# Shaping a minibinder for a DUF6378 domain-containing protein

The target is a DUF6378 domain-containing protein.

Target sequence: MKAQDILRQSAQHIEDRAKSRDQQGGERSMARTVTAFNALTGHTISERDGWLFLVVLKAARACSTSTGLPDDYEDAAAYVALAGESVA

Starting binder sequence: SLEKLIKIFAIFAKMFELIGSLMDAKENGDEEAVKELKKKIRKDPDYKAFLKELKKAFGKKAVKKVKKIV

Co-folded model of the target and the binder:
């Protein structure tokens, strides 16, 4: 699988999540996640920090086996993009 | 181990999102959503592990705050 195919699939994942949220009328779950984290721990992380935390999680999952799974890389790329979007 | 750390991080991501949804429902006055989310969190098989790992990482104060909300 070429890098271009991974990026194409990452974009599809982002689009699918957006459609699901529109049907449910909800906001992005990362806003809710970081709000709870900050309220409960006294920290002040951003949505960007939350997305980048998930990138680290997916990278760690990929490294837990010899090759990782395609989903690990696709999700990590999507989360990096969402992190960038959150500060755009 | 790496596998244990991955599991802990996944539990945190899930539980903080659910608690964030609960806090949002409380702010909006959606009492039905509050009841359903409390039940969902309490019944989640990872809830006890979440509290245990939350205490290790962020102390007793964070756990007390979660228990007041949930």
């Amino acid at each position: 699988m070429k890098a271009q195919d991974i990026l194409r699939q990452s974009a599809q994942h982002i689009e699918d999540r957006a459609k699901s949220r529109d049907q449910q009328g909800g906001e992005r779950s990362m806003a809710r996640t970081v709000t709870a984290f900050n309220a409960l721990t006294g920290h002040t992380i951003s949505e960007r920090d939350g997305w980048l935390f998930l990138v680290v999680l997916k990278a760690a999952r990929a490294c837990s086996t010899s090759t990782g799974l395609p989903d690990d890389y696709e999700d990590a790329a999507a989360y990096v993009a969402l992190a960038g979007e959150s500060v755009a | 181990s790496l596998e244990k750390l991955i599991k802990i991080f996944a539990i945190f991501a899930k539980m903080f999102e659910l608690i964030g949804s609960l806090m949002d429902a409380k702010e909006n006055g959606d009492e039905e959503a509050v009841k359903e989310l409390k039940k969902k969190i309490r019944k989640d098989p990872d809830y006890k592990a979440f509290l245990k790992e939350l205490k290790k990482a962020f102390g007793k104060k964070a756990v007390k705050k979660v228990k007041k909300i949930v």

Every structure and binding outcome here comes from prediction, and nothing has been measured.

## Binder helices 1, 3 and 4 against the target's helices

Problem: With the starting design as the baseline, what does A10L+I19Y do in binder helix 1?

Solution: Predicted binding is weaker, so the baseline stays. Binder A10 only grazes target L57, while binder I19 rests against target A36 and L40. With both enlarged, the binder cannot be placed reliably on the target. Crowding is a plausible cause, but either substitution could be responsible.

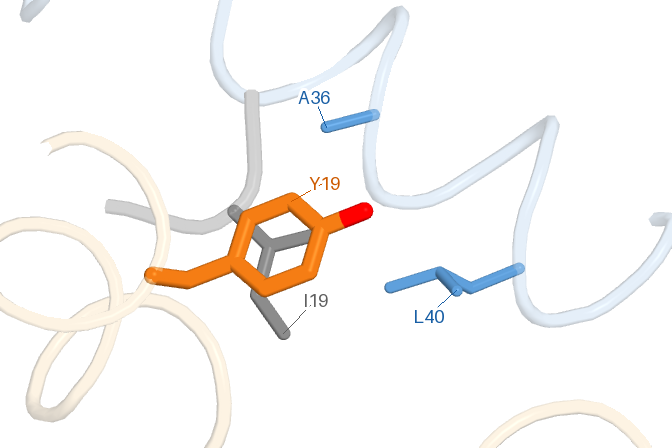
I19Y is shown with the old side chain in gray, the new one in orange, and target A36 and L40 in blue. Here and below, any dashes link polar atoms that lie close in one sampled model; a bond that most other predictions lack is treated as absent in the text.

Problem: What about smaller side chains in the same helix, with F9T+I19V?

Solution: The pair is predicted to be tolerated, with no real change, and is not kept. Binder F9 lies against target F53, and threonine meets both F53 and L57. Valine at binder position 19 holds on to target A36 but loses L40. Neither the aromatic ring nor the full isoleucine appears essential.

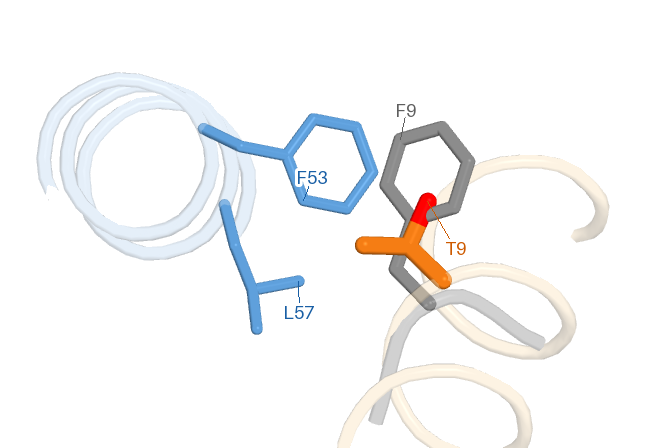
F9T is shown beside target F53 and L57.

Problem: How does the binder fare with A10M+E17I, also in helix 1?

Solution: It is predicted to bind worse, and the step is dropped. In the baseline, binder A10 brushes target L57 and binder E17 leans on target S29. The variant has no dependable bound structure. Methionine may need too much room, or isoleucine may suit a polar neighbor poorly, and this step cannot separate the two.

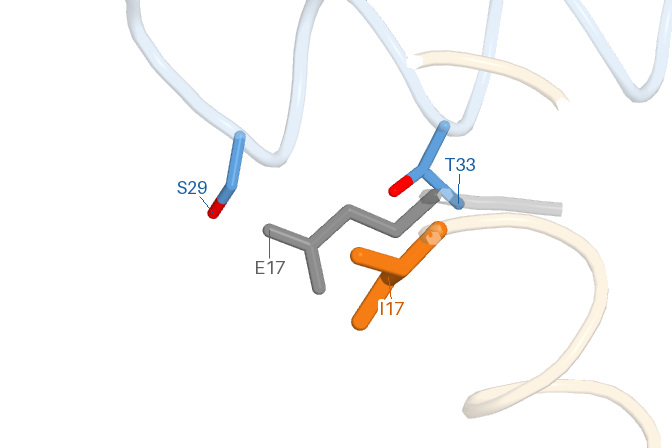
E17I is shown near target S29 and T33.

Problem: What follows from F58V+K65T, in binder helices 3 and 4?

Solution: The variant is expected to be a weaker binder and is set aside. Binder F58 spans target F37, T41 and H43, and binder K65 lies against target L40. The new binding arrangement is uncertain, but short, branched side chains may lack the reach of the ring and the lysine chain.

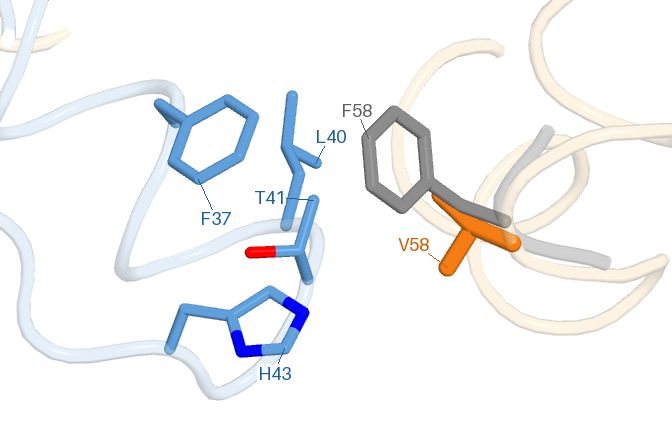
F58V is shown with target F37, L40, T41 and H43.

Problem: Back in helix 1, what does F9V do alone?

Solution: Predicted binding is about the same, and the baseline keeps F9. Valine preserves the contact with target F53 and adds L57, just as threonine does. The two have similar shapes, and touching target L57 does not seem enough to make either an improvement.

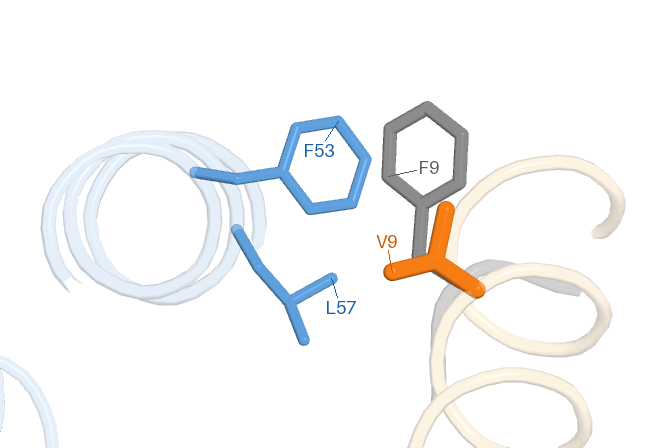
F9V is shown next to target F53 and L57.

Problem: What happens when E17S removes a charge from helix 1?

Solution: The substitution is predicted to be tolerated, without a gain, so the baseline stands. Glutamate's contact with target S29 gives way to serine's faint touch on target T33, and binder D24 settles against target R32. The long acidic side chain at position 17 appears dispensable.

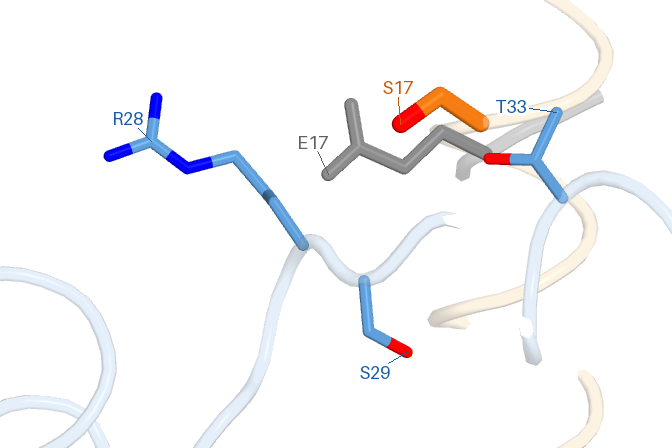
E17S is shown among target R28, S29 and T33.

Problem: How does M23F+A62M, in helices 1 and 4, affect the design?

Solution: This step is predicted to be damaging and is not carried forward. Binder M23 sits against target A36, and binder A62 just reaches target L40. After the change, no trustworthy placement emerges. Both substitutions add bulk near the target, which may keep the helices from seating together.

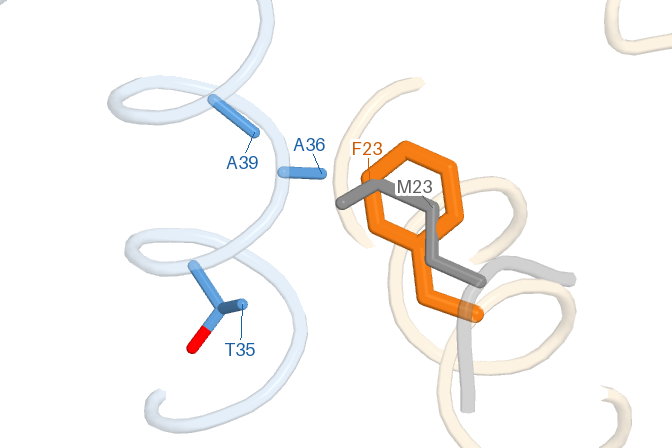
M23F is shown with target T35, A36 and A39.

Problem: What is the effect of K65F alone in helix 4?

Solution: The design is predicted to bind worse, so lysine stays. Binder K65 contacts target L40, whereas the phenylalanine variant has no convincing bound position. A ring might look like a natural partner for leucine, but lysine offers a flexible hydrocarbon stem with a charged tip that can remain in water. This site may prefer that combination.

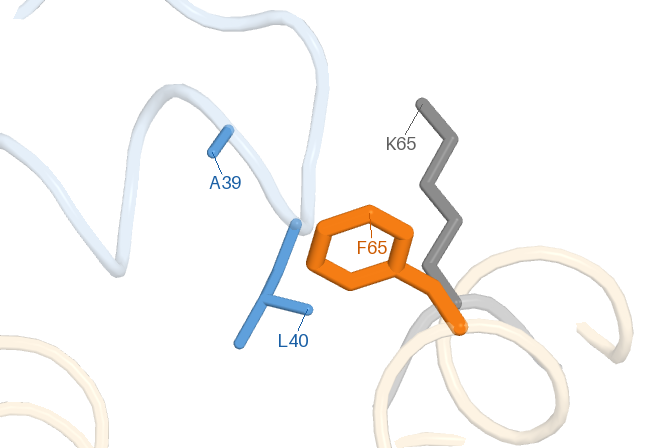
K65F is shown beside target A39 and L40.

## Binder helix 1, between target R32 and R61

Problem: What does F9M do to the baseline?

Solution: Predicted binding is much stronger, and this design becomes the new baseline. Where phenylalanine meets target F53, methionine lies across F53, V56 and L57. Nearby, binder A10 takes up contact with target L57 as binder I6 releases it. Binder D24 loses its salt bridge to target R32 and rests against that residue instead.

Threonine and valine also reach target L57, so the distinctive addition is V56. A long, unbranched, flexible side chain probably follows this hydrophobic surface better than a rigid ring or a short branch.

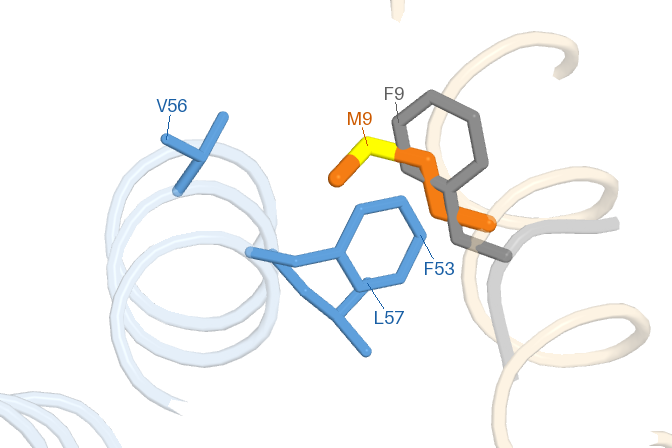
F9M is shown with target F53, V56 and L57.

Problem: With M9 in place, what comes of F16A, farther along helix 1?

Solution: It is predicted to be severely damaging and is rejected. The ring of binder F16 covers target A36, F37 and L40, while alanine only skims target T33 and A36. This lone substitution ties the loss to the ring, whose removal probably leaves a hydrophobic hollow unfilled.

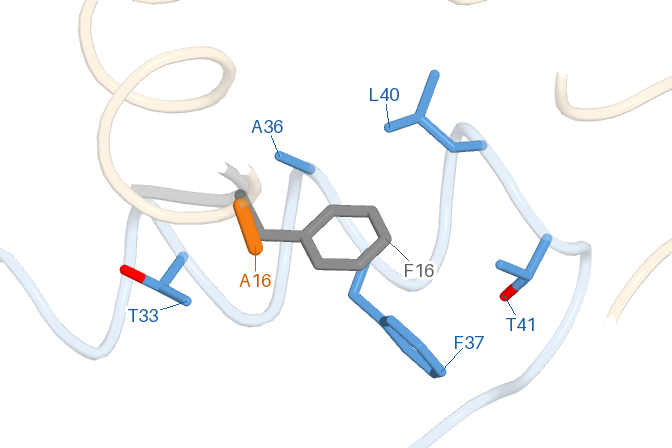
F16A is shown against target T33, A36, F37, L40 and T41.

Problem: What if S21D adds a negative charge to helix 1?

Solution: Predicted binding hardly changes, and the baseline keeps serine. Binder S21 has only a glancing contact with target R32, and aspartate forms a salt bridge there. Binder D24 also ceases to lie near the like charge of target E27. However, binder F16 loses target A36 and binder E17 loses target S29. These changes may offset one another, or the charge pair may be worth little in competition with water.

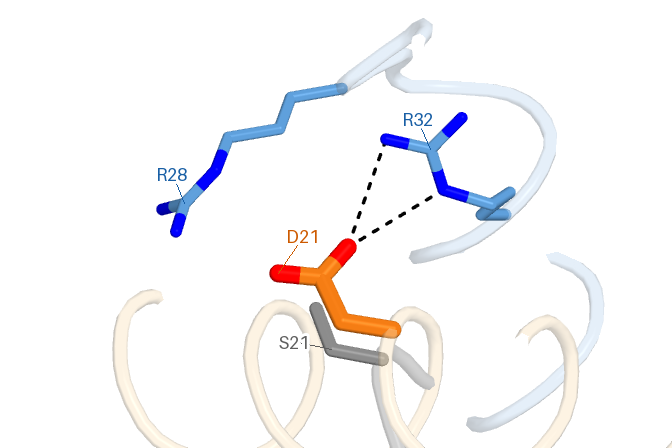
S21D is shown near target R28 and R32.

Problem: How does I6T+M9Y, early in helix 1, compare with the baseline?

Solution: It is expected to be a far weaker binder, and neither substitution is kept. Binder I6 presses against target A60 and R61, but threonine scarcely reaches L57 and R61. Tyrosine retains target F53 and L57 while trading V56 for L54. Elsewhere, binder L5 gains target L57 and binder M23 gains target A39 and L40, while binder A10 and D24 lose their packing against target L57 and R32, respectively.

The scattered changes suggest that the helix shifts. Losing target V56 fits the earlier reading of position 9, though the smaller, more polar residue at position 6 could matter as much.

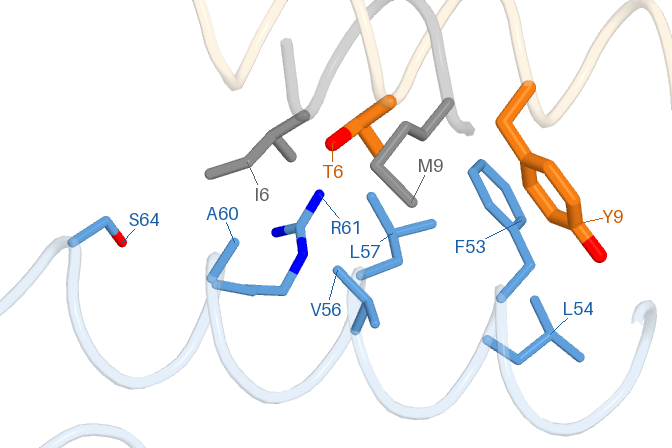
I6T+M9Y is shown with target F53, L54, V56, L57, A60 and R61.

## The ends of the binder and the surface around target L40

Problem: What does L2G+V66A do, trimming side chains in helices 1 and 4?

Solution: The pair is predicted to be tolerated but brings no advantage, so it is not adopted. Binder L2 touches target A60, C63 and S64, and glycine makes no lasting contact. Alanine at binder position 66 still meets target L40, as valine does. Binder M23 gains target A39, while binder A10 and D24 ease off target L57 and R32. Despite its contacts, L2 seems to contribute little.

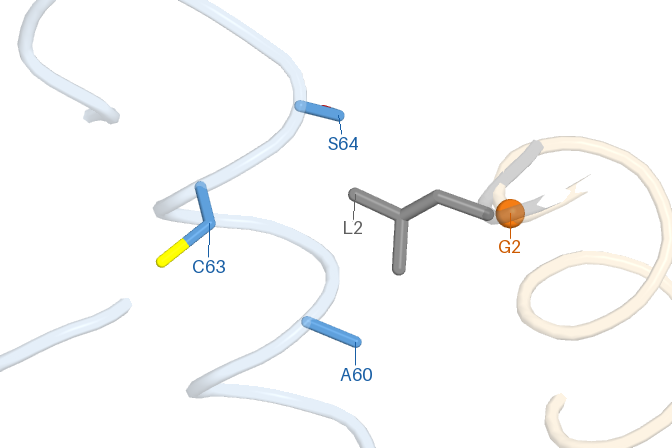
L2G is shown beside target A60, C63 and S64.

Problem: What is the result of F12M in helix 1?

Solution: Predicted binding is essentially unchanged, and so is the baseline. Neither side chain at binder position 12 engages the target consistently. The exchange that helps at position 9 presumably needs a target surface to act on.

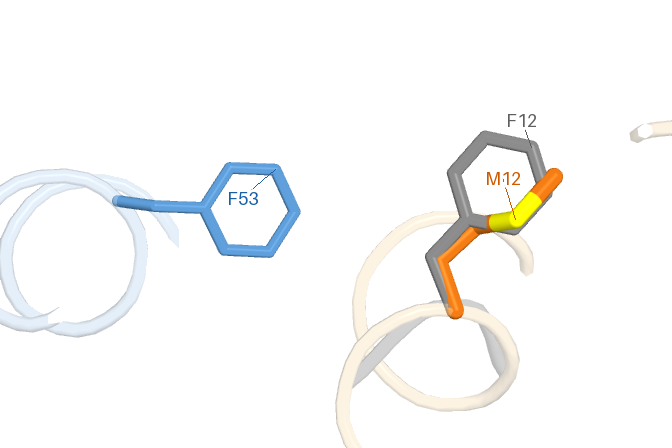
F12M is shown with target F53.

Problem: How do the conservative substitutions K4R+I19L play out in helix 1?

Solution: Together they are predicted to be advantageous, and both join M9 in the baseline. Binder position 4 has no persistent target contact as either lysine or arginine. Binder I19 touches target A36 and L40, whereas leucine keeps only L40. Binder I69 now reaches target L40 too, while binder F16 loses target A36 and binder E17 loses target S29.

Leucine branches farther from the backbone and generally suits helices better than isoleucine, so it may improve the fit around target L40. No step separates it from K4R, however, and the credit belongs to the pair.

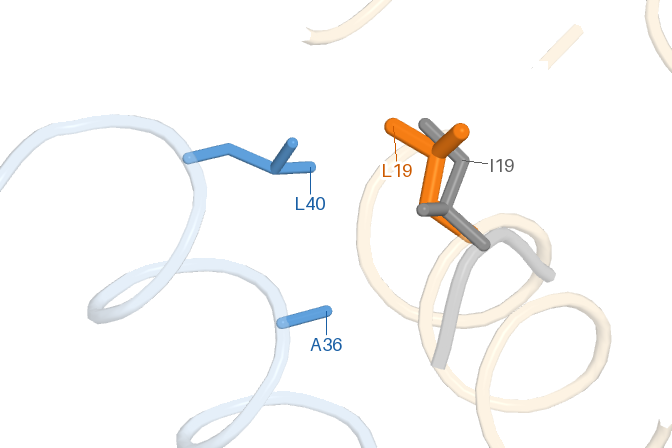
I19L is shown next to target A36 and L40.

Problem: What happens when D24E lengthens an acidic side chain in helix 1?

Solution: The design is predicted to bind about as well as before, and aspartate stays. Binder D24 already rests against target R32, and glutamate keeps that contact while adding a salt bridge. As with S21D, pairing a charge with this arginine brings no evident benefit.

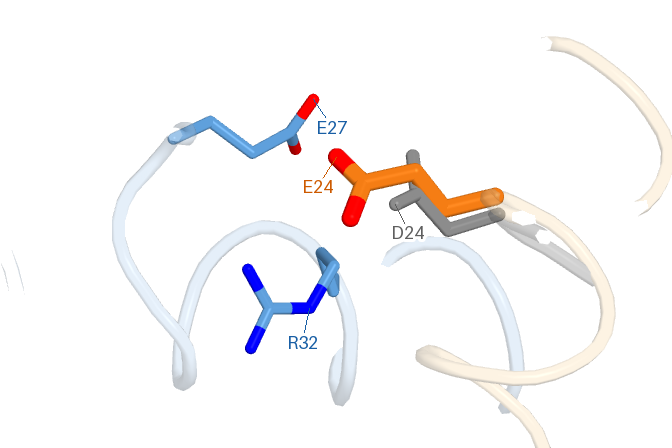
D24E is shown near target E27 and R32.

Problem: What does F16Y+K65M do, in helices 1 and 4?

Solution: Predicted binding is far weaker, and the baseline is retained. Binder F16 lies against target F37, L40 and T41, with binder K65 also on target L40. The variant cannot be positioned with any certainty. Tyrosine may bury a hydroxyl without a partner, and methionine removes the lysine charge, as the other unfavorable steps at position 65 do. Either or both could explain the loss.

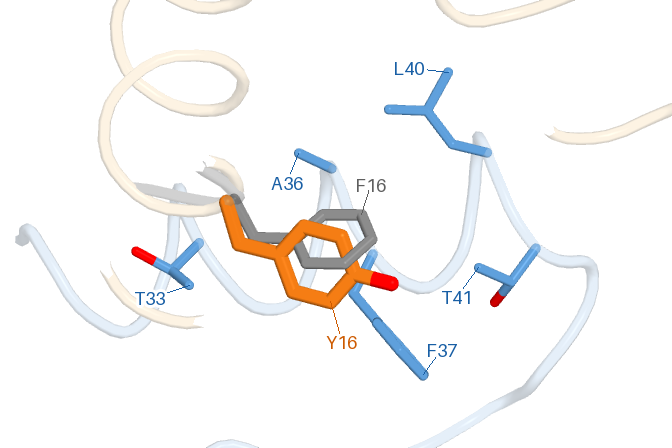
F16Y is shown with the variant laid onto the earlier design's pose, among target T33, A36, F37, L40 and T41.

## The whole interface

The best design carries K4R+F9M+I19L. It is expected to be a much stronger binder than the starting design, and its interface is predicted with confidence.

Final binder sequence: SLERLIKIMAIFAKMFELLGSLMDAKENGDEEAVKELKKKIRKDPDYKAFLKELKKAFGKKAVKKVKKIV

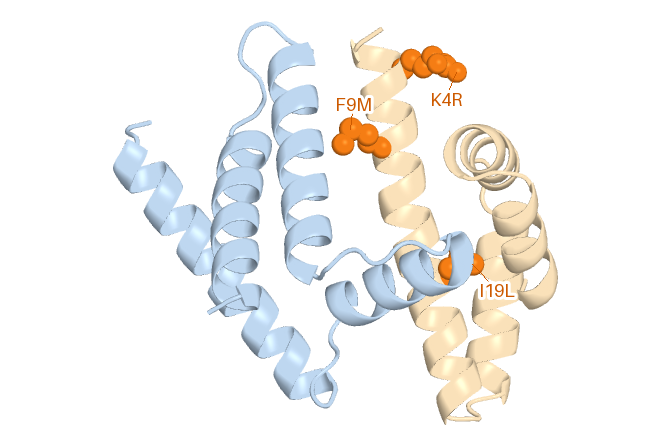
The final complex is shown with the target in pale blue, the binder in pale orange and the side chains of K4R+F9M+I19L as orange spheres.

The predictions favor a binder that fits two largely hydrophobic patches on this target. At target F53, V56 and L57, they prefer a flexible methionine at binder position 9. Beside it, I6 and the small A10 are prudent to keep, although both are changed only in paired steps.

Around target F37, L40 and T41, the predictions favor phenylalanine at binder position 16. Leucine at position 19, introduced together with R4, helps surround target L40 along with binder M23, K65, V66 and I69, while binder F58 covers the neighboring surface. Lysine is the preferred residue among those tried at position 65.

The clearest things to avoid are removing the ring of binder F16 and putting a ring in place of K65. Paired steps also caution against extra bulk at binder positions 10, 19, 23 and 62, tyrosine at 9 or 16, and smaller residues at 6 or 58. Binder positions 2, 12, 17 and 66 allow some change, and new salt bridges to target R32 add little. Predicted binding appears to depend mostly on how well the nonpolar side chains fit the target's surface.